# Nanobody variants against a GIY-YIG nuclease family protein

The target is a GIY-YIG nuclease family protein from Candidatus Lokiarchaeota archaeon.

Target sequence: MRGTYLLSVALEKDAHITIGALGEIFFPPGSYIYVGSAMAQRGALTLEHRVRRHLLSPDEKSIRWHIDYFLANRETSIVSIHLIPSKIRLECLIAEGLLSNCDNSIPKFGCSDCKCESHLFYFNEYPNLETMLR

Starting nanobody (numbered sequentially, not by an antibody scheme): QVQLQESGGGLVQAGGSLRLSCKASGITDIINTMTWYRQAPGKERELVALINIRLSAKTVDSVKGRFTISRDNVQNTVYLEMNNLKPEDTAVYYCNAKTRSRGRQYWGQGTQVTVSS

The two are predicted to dock like this:
């Protein structure tokens, strides 16, 4: 299945986390929304496999993407996952909507080609994604 | 043009208090979030506190209980009330505003806070 997914991640305490080549980044406690894409027809980059991989403990996977560094921190927990099945690439459109509504964002997070400003968005309080994604 | 002007910095003895303010002018967009950062000599800029347009605030653990952020949405002004100041709080304090349209961010020029022992 192809599509876009959103991870809602809670961070209980502030943290300094090294995010690959982005270096050490400070994260205040609160709610984070990560926008991911799974546009492959088969294999590890399908929607089902990508989401299942994020739910694995850090010991069960190698660190590959920016989100892997973030989720490896013990103070983070995935609280919900939203799936947006689509044959059309919606990742950056959704990220632009989150950028307009977030309290802050993590620059260049998950943006290897710099198409979007960020794929990780901070909210002081857990957002209502259904209202925000309309 | 949006411009941010910090004020209220200065020299204070350890245990003292200061109140910083930052006025945003030239606003043509909604300001989602106003944030205080600080930068000590030889260190990277770090977040201190932030407050959104709904007046929901967060402070970092190192200043929790000592610093209070507040915001006046009519005046587009953010404040940082700093109590029980310590020498490690010595830094240039910067105001940041994030607007709704395209998540644009604006920075002030900073105000020096120096805490002597």

All structures and binding outcomes described here are computed predictions, not measurements.

## CDR residues facing target Tyr122 and the Leu99 to Ser105 segment

The binder variant Leu50Gln/Arg102Val ranks far worse than the starting design, which remains the template, the best design so far. In the template, Leu50 in CDR2 rests against target Tyr122, while Arg102 in CDR3 only grazes target Leu99 and Ser100. The variant cannot be placed reliably on the target. A polar amide may suit the aromatic ring less well than leucine does, but either replacement could be responsible.

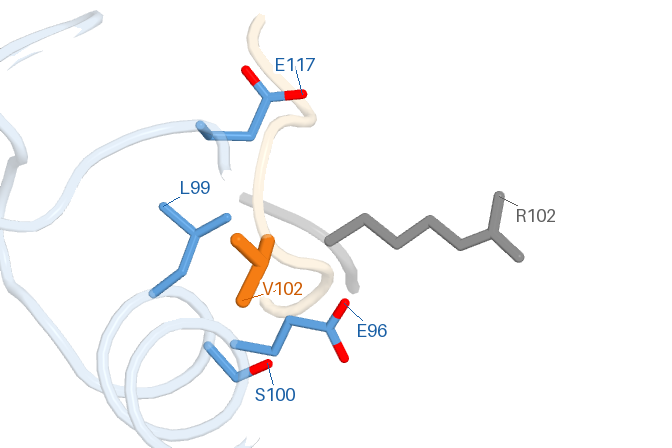
Arg102Val is overlaid on the template's pose near target Leu99 and Ser100, with the old side chain gray, the new one orange and target residues blue. These views use one predicted model apiece and draw its polar contacts as dashes; a bond that most other predictions lack is treated as absent in the text.

Asn32Ala/Arg102Gly also ranks far worse. Binder Asn32, in CDR1, lies at the margin of target Ser100 and Cys102, and binder Arg102 is similarly peripheral. Such light contacts do not explain why the variant lacks a dependable pose.

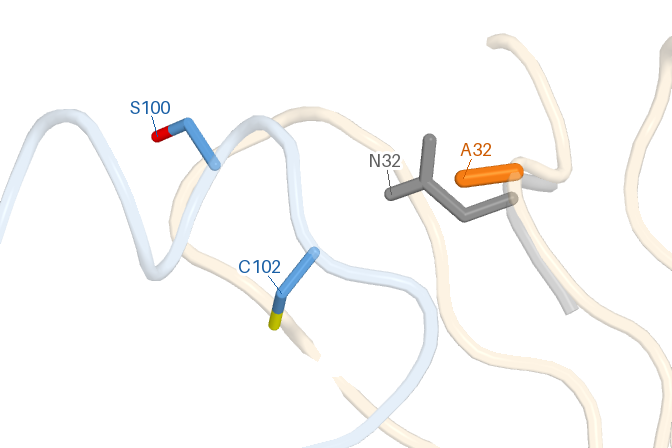
Asn32Ala is shown with target Ser100 and Cys102.

Leu50Ile ranks better and becomes the template. Isoleucine keeps the contact with target Tyr122 and also lies against target Asp103, suggesting that a hydrophobic side chain branched nearer the backbone fits this spot more closely. Nearby, binder Asn32 gains a hydrogen bond to the backbone of target Cys102, while binder Thr33 loses one to the backbone of target Asp103.

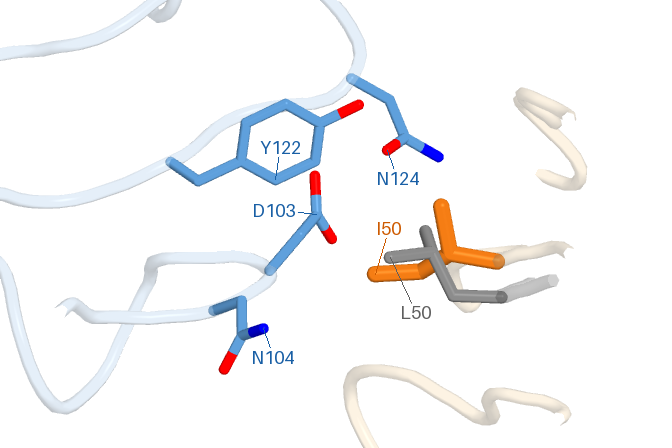
Leu50Ile is shown with target Asp103, Asn104, Tyr122 and Asn124.

With Lys98Arg, the design ranks worse, so lysine stays. This CDR3 lysine sits against target Cys102 and hydrogen-bonds to the target backbone at Leu99 and Cys102. Arginine instead contacts target Asn104 and bonds to Ser105, and binder Thr33 shifts its hydrogen bond from the side chain of target Asp103 to its backbone. Since the charge is unchanged, lysine's compact amino group probably suits the backbone carbonyls around the end of the target helix better.

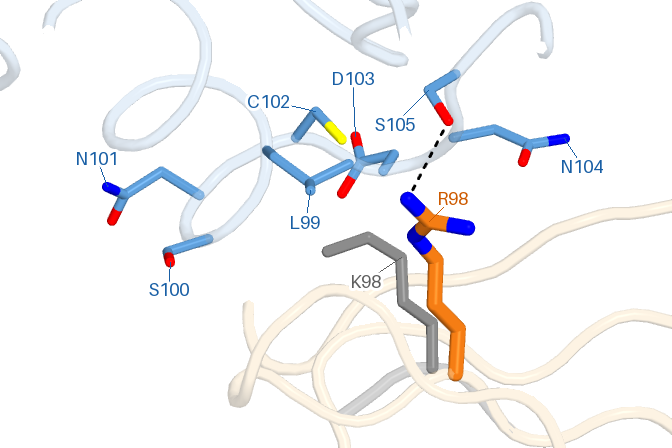
Lys98Arg is shown beside the target segment from Leu99 to Ser105.

## The surface around target Asp103 and Glu125

Arg54Tyr/Arg102Leu ranks far worse than the template. Binder Arg54, in CDR2, forms a salt bridge with target Glu125 that a neutral tyrosine cannot make, and the variant's placement is uncertain. The lost charge pair is a plausible cause. However, all three variants that replace the lightly contacting binder Arg102 fare badly, and none isolates its effect.

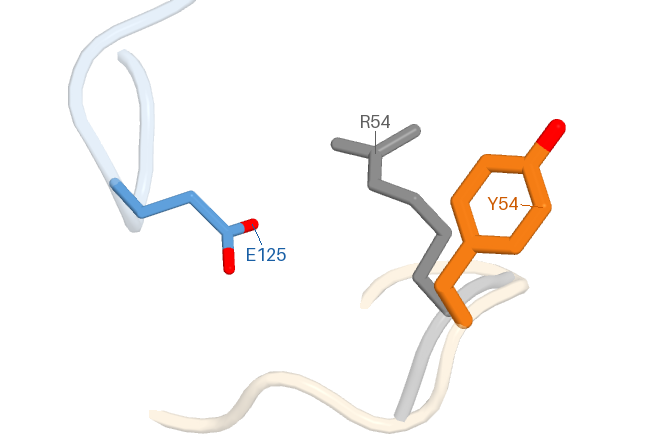
Arg54Tyr is overlaid on the template's pose beside target Glu125.

The single replacement Asn52Arg ranks far worse. In the template, this CDR2 asparagine hydrogen-bonds to target Glu125, whereas the variant yields no trustworthy complex. Although a positive charge might seem to suit the acidic neighborhood, arginine is probably too long for the space.

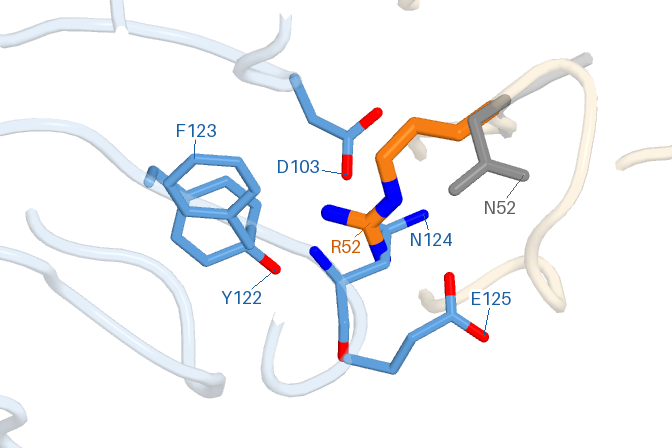
Asn52Arg is overlaid on the template's pose near target Asp103, Tyr122, Asn124 and Glu125.

Thr33Arg/Ile51Gln likewise ranks far worse. Binder Thr33, in CDR1, touches and hydrogen-bonds to target Asp103, while Ile51, in CDR2, only brushes target Asn124. The variant has no reliable pose to inspect. Crowding by arginine and disturbance of the nanobody's own packing by glutamine are both possible.

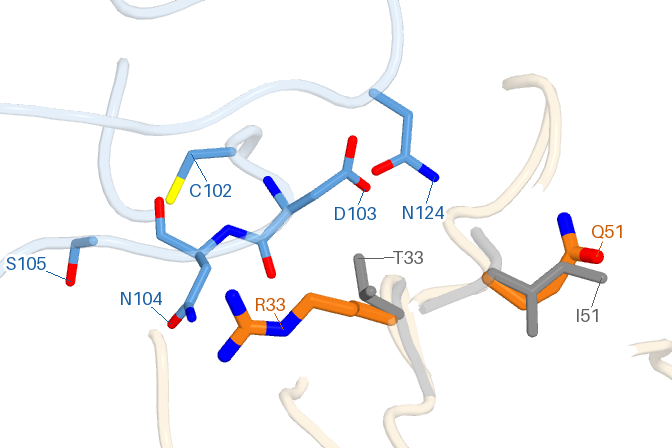
Thr33Arg/Ile51Gln is overlaid on the template's pose near target Cys102 to Ser105 and Asn124.

Asn52Ser ranks far worse as well. Serine is polar but shorter than asparagine, so it may fail to reach target Glu125 for the hydrogen bond. The modelled complex is too uncertain to confirm this.

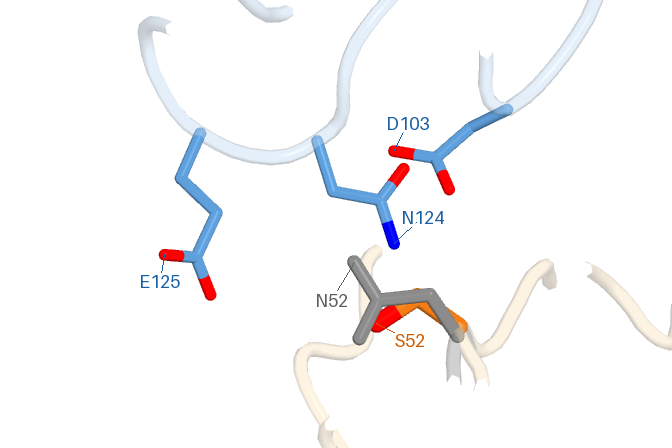
Asn52Ser is shown with target Asp103, Asn124 and Glu125.

The Ile50Tyr variant ranks far worse, and isoleucine is retained. Binder Ile50 fits against target Asp103 and Tyr122, but with tyrosine no convincing arrangement emerges. The larger, rigid ring probably overfills a space that accepts leucine or isoleucine.

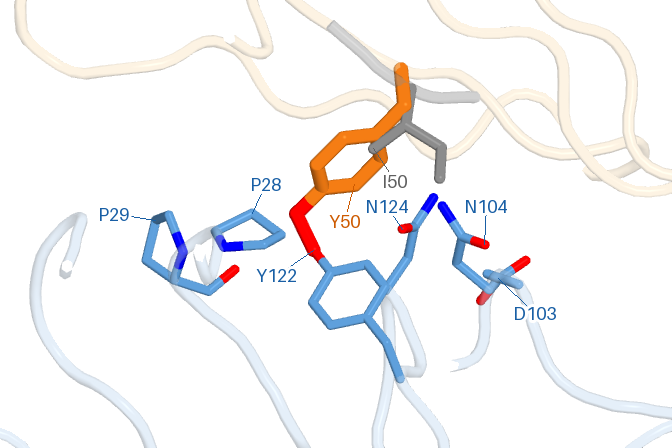
Ile50Tyr is shown with target Pro28, Pro29, Asp103 and Tyr122.

## Contacts around target Pro29, Asn124 and Ser100 to Asp103

Lys58Arg/Arg100Lys ranks better, and both replacements join Leu50Ile in the template. In CDR2, Arg58 keeps lysine's contact with target Asn124, adds a hydrogen bond to that residue's backbone and reaches target Pro29. In CDR3, Lys100 preserves the hydrogen bonds that arginine makes, one from its own backbone to target Ser100 and one to target Asn101. The new contacts fit arginine's longer reach and broader hydrogen-bonding tip, but neither replacement is tested alone, so the gain belongs to the pair.

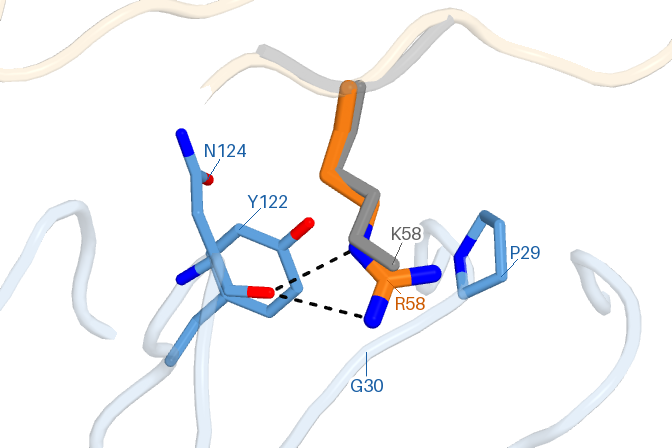
Lys58Arg is shown with target Pro29, Gly30, Tyr122 and Asn124.

Against this template, Ile51Tyr/Asn52Thr ranks far worse. Binder Asn52 now lies against target Asp103 and hydrogen-bonds to both Asp103 and Glu125, while binder Ile51 hardly meets target Asn124. The variant finds no well-defined position. Threonine may be unable to span the two acids, although the bulky tyrosine could also contribute.

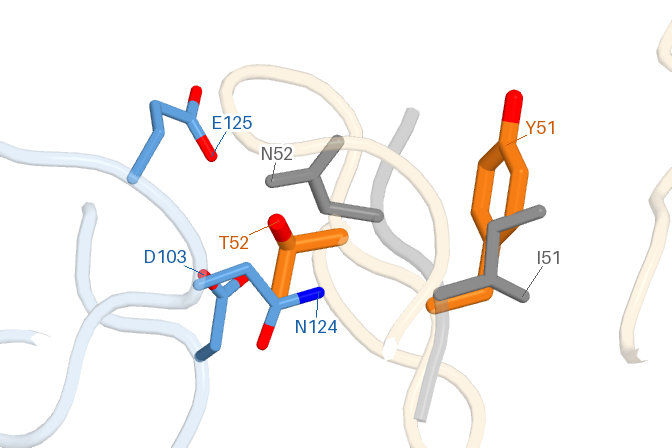
Ile51Tyr/Asn52Thr is overlaid on the template's pose near target Asp103, Asn124 and Glu125.

Asn52Tyr, too, ranks far worse. It removes the amide that links target Asp103 and Glu125, and the predicted pose becomes unreliable. An aromatic ring probably cannot fit there while presenting its hydroxyl to the same partners.

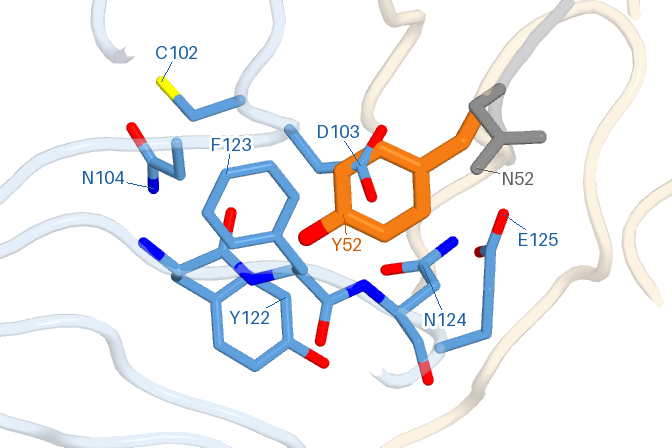
Asn52Tyr is overlaid on the template's pose near target Asp103, Tyr122, Asn124 and Glu125.

Thr33Ser ranks better and is carried forward. Serine remains against target Asp103 but hydrogen-bonds to its backbone, where threonine bonds to its side chain. Binder Lys100 also settles against target Ser100, while binder Asn32 gives up its bond to the backbone of target Cys102. Dropping a methyl group while keeping the hydroxyl may let the loops seat more comfortably.

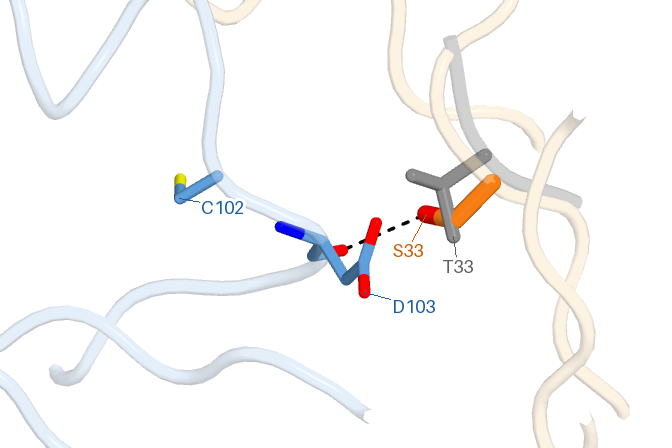
Thr33Ser is shown with target Cys102 and Asp103.

At the neighboring binder position, Asn32Ser ranks worse than the new template. Asparagine skims the target from Ser100 to Asp103, whereas serine skims only Cys102 and Asp103. A hydrogen bond in the template between the backbone of binder Ile50 and target Asn124 also disappears. Asparagine may therefore help position the binder despite its faint contacts.

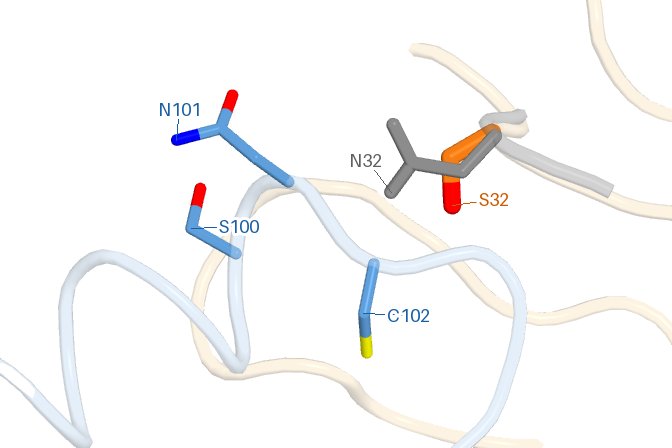
Asn32Ser is shown with target Ser100, Asn101 and Cys102.

## CDR2 and the target loop at Asn124 and Glu125

Asn52Asp ranks far worse. Aspartate has nearly the shape of asparagine, but it trades the hydrogen bonds to target Asp103 and Glu125 for a negative charge close to Asp103. Binder Arg54 loses its salt bridge to target Glu125, and the backbone of binder Ile50 loses its bond to target Asn124. Repulsion probably contributes, and the replacements at position 52 collectively point to a need for a neutral hydrogen-bond donor of asparagine's size.

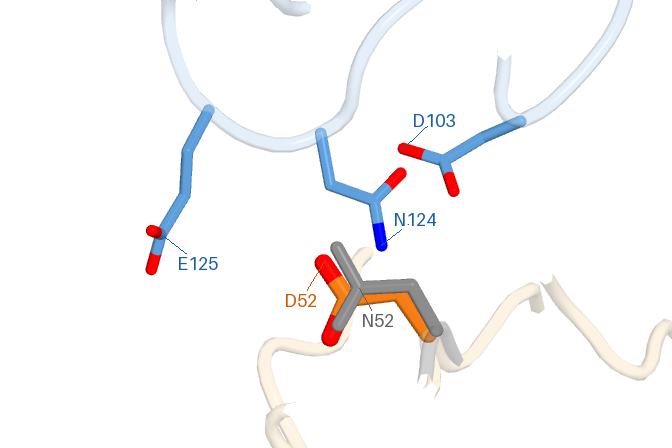
Asn52Asp is shown with target Asp103, Asn124 and Glu125.

With Arg54His/Ala57Val, the design again ranks far worse. Histidine, shorter and mostly uncharged, keeps only a glancing contact with target Glu125 in place of the salt bridge. Binder position 57 scarcely touches target Asn124 as either alanine or valine. Elsewhere, binder Lys98 gains contact with target Asp103, and the backbone bond from binder Ile50 to target Asn124 is lost. The missing salt bridge is a plausible explanation, but an effect of valine cannot be excluded.

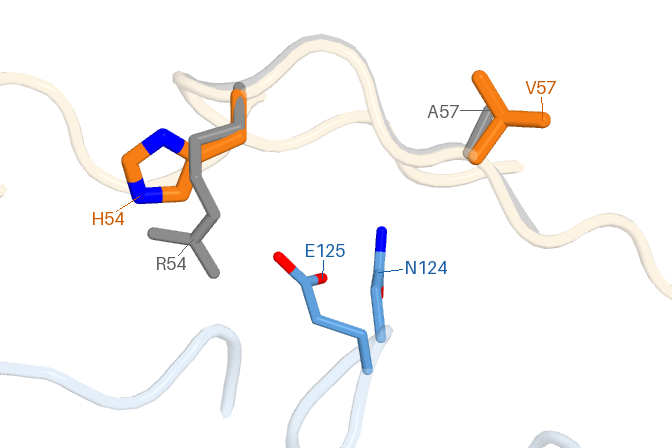
Arg54His/Ala57Val is shown with target Asn124 and Glu125.

Ser56Lys ranks about the same, and the template keeps serine. Both residues hydrogen-bond through their backbone to target Asn124. Serine also bonds to target Glu125, whereas lysine lies against it without forming a salt bridge. The position may be tolerant because its backbone bond does not depend on the side chain.

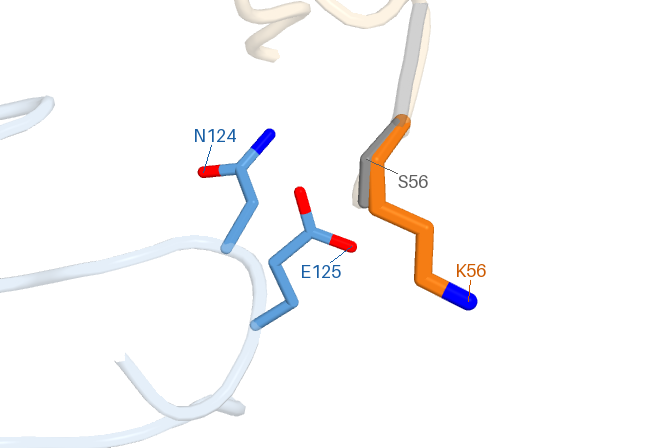
Ser56Lys is shown with target Asn124 and Glu125.

## The whole interface

The best design overall carries Thr33Ser/Leu50Ile/Lys58Arg/Arg100Lys. It ranks far better than the starting nanobody, and its interface is predicted with confidence.

Final sequence: QVQLQESGGGLVQAGGSLRLSCKASGITDIINSMTWYRQAPGKERELVAIINIRLSARTVDSVKGRFTISRDNVQNTVYLEMNNLKPEDTAVYYCNAKTKSRGRQYWGQGTQVTVSS

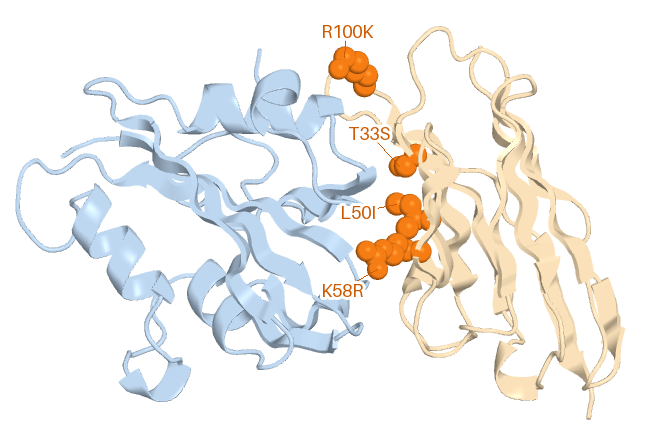
The final complex is shown with the target pale blue, the binder pale orange and the side chains that differ from the start as orange spheres.

The predictions favor a binder whose CDR2 closely matches target Asp103, Tyr122, Asn124 and Glu125. In the binder, this means a medium-sized aliphatic residue at 50, preferably isoleucine, and asparagine at 52 between the two acids. They also support keeping Arg54 opposite target Glu125, although it is only replaced alongside other residues. Around this core, they favor a small hydroxyl at binder position 33, asparagine at 32, lysine at 98 for the target backbone, and Arg58 together with Lys100. Position 56 accepts serine or lysine.

The binder framework adds contacts that no variant tests: Tyr37 with target Asn104, Leu47 and Val60 with target Phe26, and Asp61 with target Asp14, despite their like charges.

The predictions disfavor an aromatic ring at binder position 50 and a shorter, bulkier or acidic residue at 52, and they suggest caution in replacing binder Arg102. Every modelled gain comes from conservative replacements, but Lys98Arg and Asn52Asp indicate that preserving charge or shape alone is not enough.